# A minibinder on the nonpolar face of a DUF4157 domain

The surface covered on this target, a DUF4157 domain-containing protein from an Acidobacteriota bacterium, is largely aromatic and aliphatic. It spans a helical face edged with arginines, a short strand and a phenylalanine-rich segment. The binder, a 64-residue protein with three helices, lays its first helix across this surface.

Target sequence: MLPQTEFAIRVAGARVRHGFPWWLRPFLFPGVIALTLGRVIYIAPDAADIDRHIRHELVHVRQMSRLGLLRFLWRYMREYLGNRRRGLDSATAYRRISLEEEAFAAEADESV

Starting binder: HPSSFFYLFFILIKVFGPFNEKDIEELIEIVEEFLKFDDLPPRVRRSAKRALRYLRKLKDDKDD

Backbone model:
């Protein structure tokens, strides 16, 4: 893990855990690499390129802290549905959620 | 993963509350529209249906 990633985790007040706890597993779909719940980022034990995935998930930590979990999920759902209603396919509809666009931008920006 | 957040939303609706009547109506509309997609994973679709039943019960209780 890069030093700047470790610093960003501390600044966000986040915790990174490798592996998914047993109580979380029923909520996960196959192939999930990372998931944020509040301030905790869960990373799949075999995940590669973890600094990139952590940069993405740290954005969700900040968004959830700002909005609360319910309002984060509510906005997430509303925007996805709006995108699908405009005719976008599921992959594009996902990528054009404002909360995800911010997170993907952070993936590309290694300085954050 | 978008599917994990969809699943969490539908599961956690019962934990988040109480909702006012306006919020219940908006949530019902969101869940009903989401169910119109035929590409939902089966677990997500089941969770959405359960959430919808719960929300409709809440709406009926408030209409009394």

Nothing here has been tested at the bench: all structures and effects on binding are computed. Each round makes substitutions in the running best binder and is judged against it.

## Helices 1 and 2 on the helical face

Round 1 makes F6M in helix 1, which is predicted to be helpful. Phe6 touches target Tyr76, Met77 and Tyr80, and methionine keeps the latter two. A flexible chain may fit here more easily than a ring, although nearby contacts also change. F6M is carried into the running best.

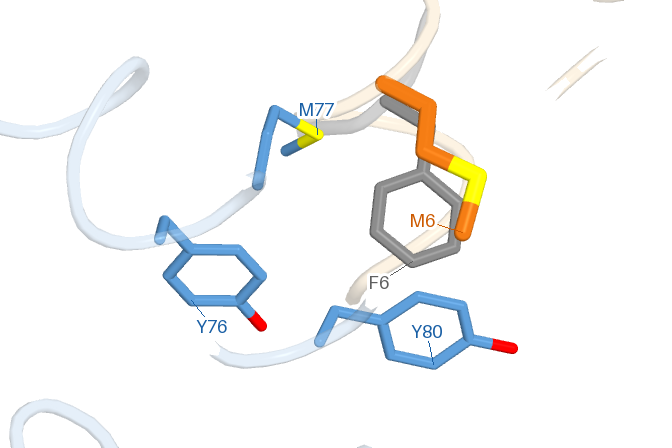
F6M beside target Tyr76, Met77 and Tyr80, with the old side chain gray, the new one orange and target residues blue. In every panel, a dashed line is a polar contact in that particular model; a bond that most other predictions lack is treated as absent in the text.

In round 2, I30V/F34Y in helix 2 is expected to hurt badly. Binder Ile30 rests on target Leu81, and Phe34 on Met77, Tyr80 and Leu81. The variant cannot be placed reliably, so this round does not distinguish the lost methyl group from the added hydroxyl.

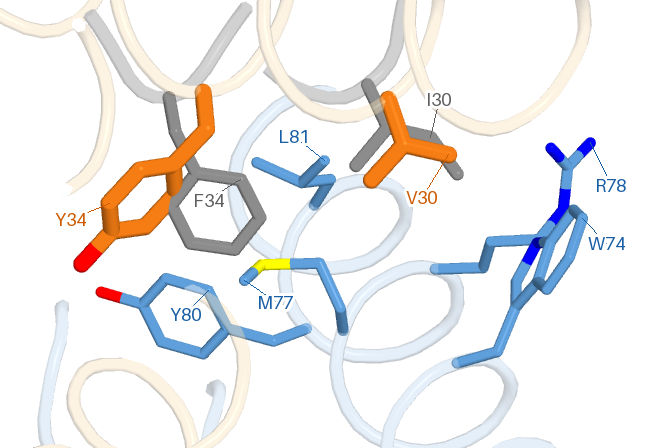
I30V/F34Y with target Trp74, Met77, Arg78, Tyr80 and Leu81.

With F5A in round 3, the modelled interaction gets much weaker. Phe5, in helix 1, sits among target Met64, Phe72, Leu73 and Tyr76, whereas alanine reaches only Tyr76. Removing the ring probably leaves a hydrophobic pocket unfilled.

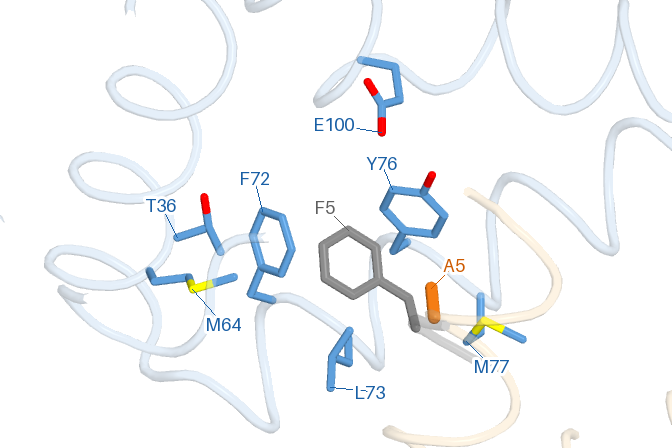
F5A among target Met64, Phe72, Leu73 and Tyr76.

Round 4 pairs F34N/V44Y and is predicted to be highly damaging. The small, polar Asn34 only grazes the target's Met77, Tyr80 and Leu81, which phenylalanine covers. In helix 3, the contact of Val44 with target Phe29 gives way to a glancing approach of tyrosine to Phe27 and Phe29. Either loss of packing could be responsible.

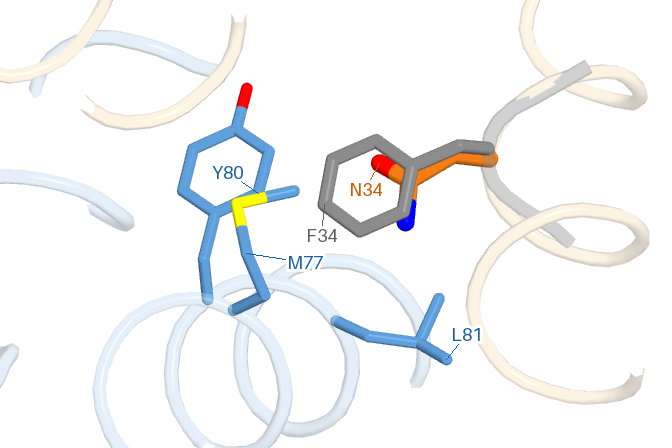
F34N beside target Met77, Tyr80 and Leu81.

## Helix 1 and the adjoining loop

S4L/F16Y, in round 5, is expected to reduce affinity sharply. Ser4 in helix 1 hydrogen-bonds to the backbone of target Phe27, and Phe16 in the following loop touches target Leu70. Leucine has no hydroxyl for such a bond, but the variant's placement is too uncertain to show what changes.

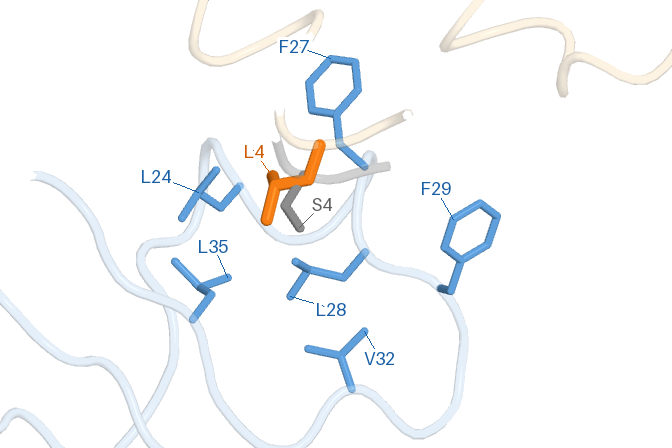
S4L near target Phe27, Leu28, Phe29 and Leu35.

Round 6 tries S4L/F5M, predicted to be very harmful. It removes both the serine hydroxyl and the ring that lies against target Phe72 and Tyr76, and no dependable binding arrangement emerges. S4L is common to this round and the previous one, which casts suspicion on it without isolating it.

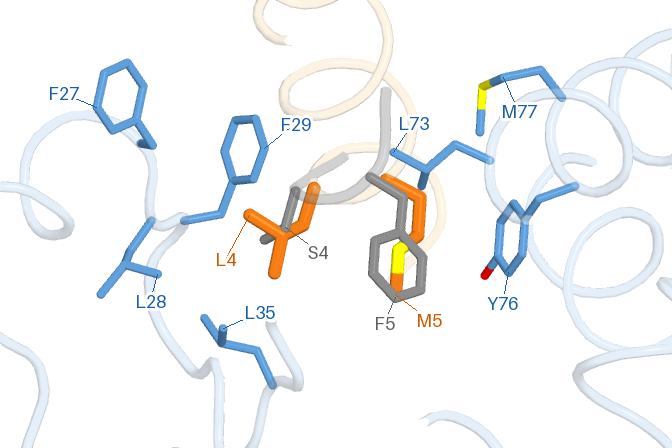
S4L/F5M with target Phe27, Phe29, Leu73 and Tyr76.

In round 7, L8I makes the modelled interaction far weaker. Leu8 in helix 1 touches target Phe27, Leu69 and Leu73, while isoleucine instead meets target Leu24, Leu35 and Leu37. The side chains are isomers, so shape seems to matter: branching next to the backbone may prevent this position from linking Phe27 to the helical face.

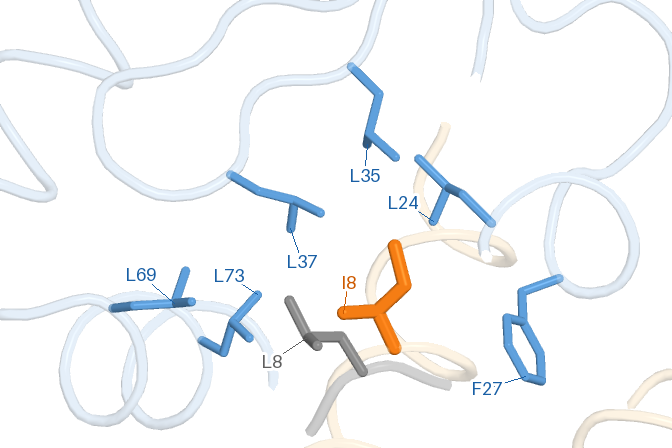
L8I among target Leu24, Phe27, Leu35, Leu37, Leu69 and Leu73.

## Helix 2, its neighbouring loop and the aromatic pocket

Round 8 introduces I30M/P41T, which is expected to hurt considerably. Binder Met30 reaches beyond target Leu81 to Trp74, Met77 and Arg78, while threonine in the loop loses the contact of Pro41 with target Phe29. The binder shifts, its Ser4 hydrogen bond disappears, and its Phe5 leaves target Met64 and Phe72. Extra local contacts apparently do not repay the disturbance to helix 1.

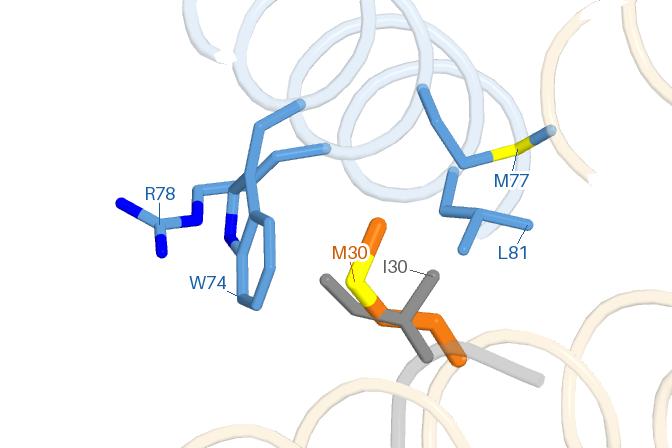
I30M beside target Trp74, Met77, Arg78 and Leu81.

D39N, in round 9, is predicted to be severely damaging. Asp39, in the loop after helix 2, forms a salt bridge with target Arg84, and asparagine has a similar shape without the charge. Lost attraction is a plausible cause, though the variant has no reliable placement to confirm it.

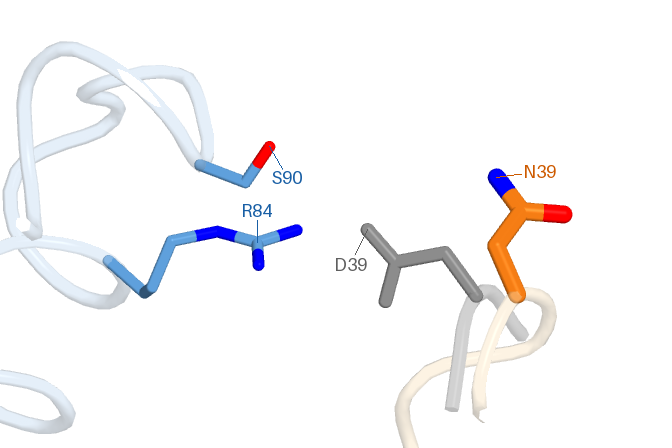
D39N, laid onto the earlier design's pose, near target Arg84 and Ser90.

Round 10 enlarges helix 1 side chains with F5W/L12Y, and a steep drop in affinity is expected. Phe5 occupies the pocket by target Phe72, and Leu12 touches target Leu69. Either new ring might crowd its site, but the modelled complex is too uncertain to tell.

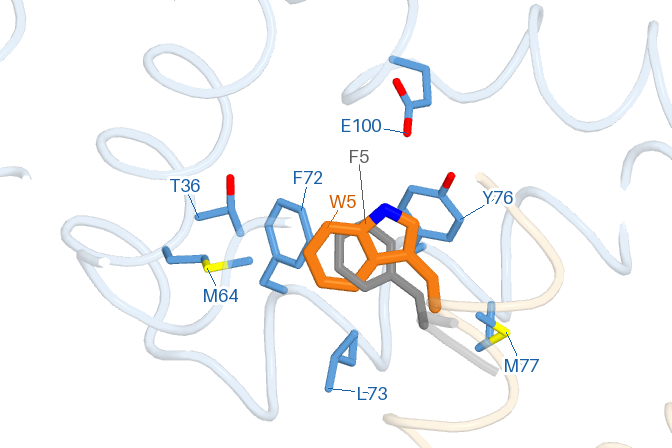
F5W among target Met64, Phe72, Leu73 and Tyr76.

For E26D/I30V in round 11, the prediction is strongly harmful. Binder Glu26 hydrogen-bonds to target Trp74 and pairs with Arg78. Aspartate keeps the charge and still touches Trp74 but makes neither polar link, presumably for lack of reach. Binder Val30 meets Trp74 in place of Leu81, and the Ser4 hydrogen bond is also lost.

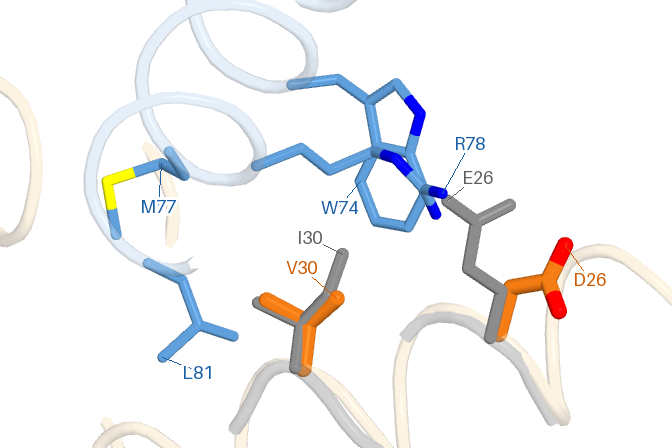
E26D/I30V with target Trp74, Met77, Arg78 and Leu81.

With F5Y/V44A in round 12, the modelled interaction weakens greatly. Binder Tyr5 keeps the partners of phenylalanine and adds target Leu35, while Ala44 has no lasting target contact. Target Phe29 loses binder Val44, Tyr7 and Pro41. That loss or the burial of a hydroxyl could explain the result.

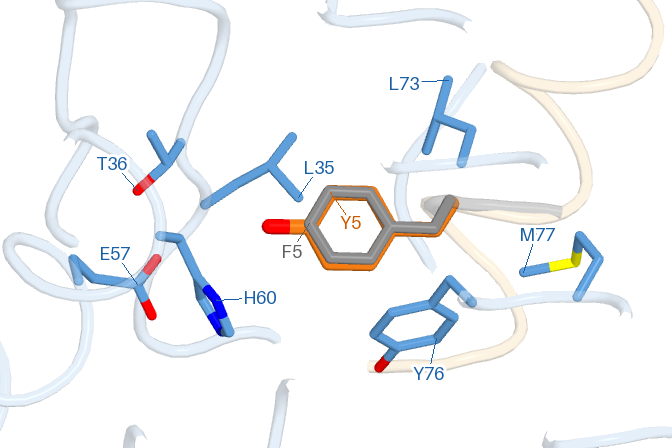
F5Y near target Leu35, His60, Leu73 and Tyr76.

## The N-terminus and the flanks of the interface

Round 13 makes H1S/S3V, which is predicted to be advantageous. At the N-terminus, serine only brushes target Val32, which histidine contacts. Val3 in helix 1 keeps the contact of serine with target Phe29. A nonpolar neighbour may suit that ring better, but the contacts show no clear cause. Both substitutions join the running best.

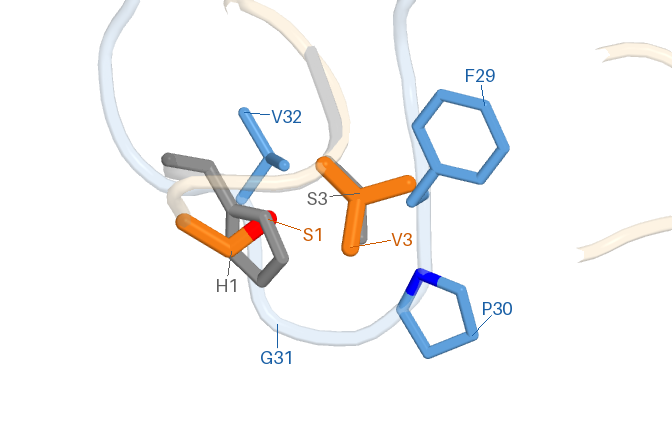
H1S/S3V near target Phe29, Pro30, Gly31 and Val32.

Round 14 tests I30V alone, and it is expected to reduce affinity substantially. Where isoleucine rests on target Leu81, valine merely skims Met77, Arg78 and Leu81, and binder Phe19 loses target Trp74. The missing methyl group appears important and may have contributed in rounds 2 and 11.

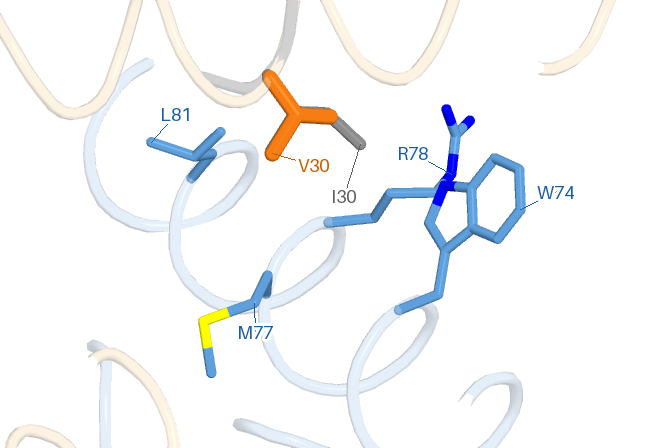
I30V beside target Trp74, Met77, Arg78 and Leu81.

F37L, in round 15, is predicted to be harmless, with no clear gain. This loop position gives up target Leu81 but keeps Arg84. The salt bridge from binder Asp39 to Arg84, missing in the model of the running best, reappears and may compensate. The running best keeps Phe37.

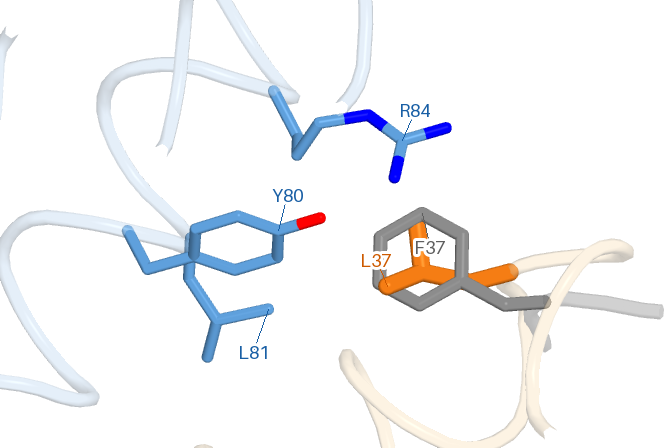
F37L near target Tyr80, Leu81 and Arg84.

In round 16, F37N/R43E is expected to hurt greatly. Phe37 covers target Leu81 and Arg84, while Arg43 in helix 3 hydrogen-bonds to the backbone of target Pro26 and lies against that residue and Phe29. Asparagine offers little nonpolar surface, and glutamate cannot donate such a bond. No trustworthy placement is found, and the effects cannot be separated.

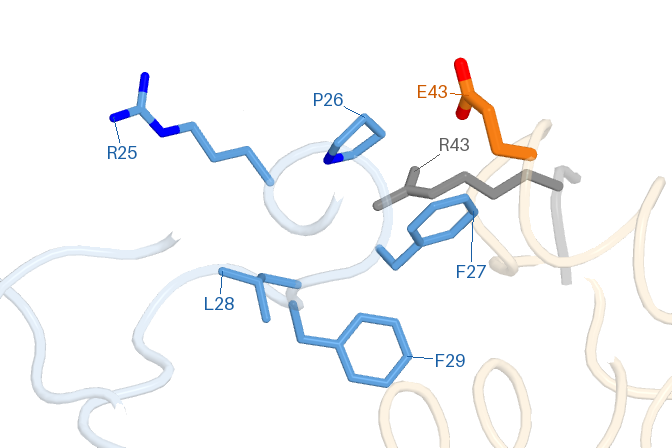
R43E near target Arg25, Pro26, Leu28 and Phe29.

Round 17 combines V3Y/F16K and is expected to enhance affinity. Binder Tyr3 keeps the contact with target Phe29 and adds a hydrogen bond to target Ser90. Lys16 still touches target Leu70, presumably through its aliphatic stem. Elsewhere, binder Pro2 gains target Tyr80, Asp39 pairs with Arg84, and Arg43 bonds to the backbone of Leu28. Both substitutions are kept, though neither can be credited alone.

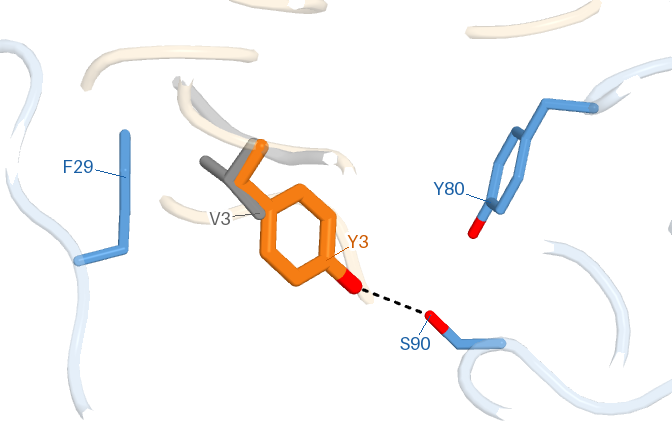
V3Y with target Phe29, Tyr80 and Ser90.

## The interface as a whole

The round 17 design is the overall best, differing from the start by H1S/S3Y/F6M/F16K. Its interface is modelled with confidence, and it is predicted to bind far better than the starting binder.

Final binder: SPYSFMYLFFILIKVKGPFNEKDIEELIEIVEEFLKFDDLPPRVRRSAKRALRYLRKLKDDKDD

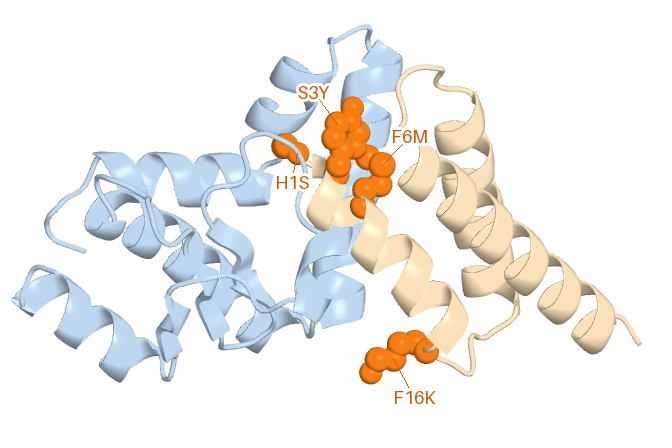
The final complex, with the target pale blue, the binder pale orange and side chains that differ from the start as orange spheres.

The predictions favor a closely fitted hydrophobic core on the binder: phenylalanine at position 5 for the pocket around target Phe72, leucine at 8 between Phe27 and Leu73, isoleucine at 30 against Leu81, and methionine over phenylalanine at 6 beside Met77 and Tyr80. They also favor a negative charge at 39, near target Arg84, although that salt bridge is not present in every model.

Evidence from paired substitutions is less direct. It supports keeping binder Phe34 on the helical face, Pro41 and Val44 against target Phe29, and the polar links of Ser4, Glu26 and Arg43. It also supports Tyr3, whose ring and hydroxyl reach target Phe29 and Ser90. The flanks allow some freedom, with Ser1, Lys16 and Leu37 each predicted to be tolerated in the designs tried.

The predictions argue against emptying the pocket at position 5, neutralizing Asp39, or treating similar hydrophobic residues as interchangeable at 8 and 30, where even conservative substitutions carry a large predicted cost.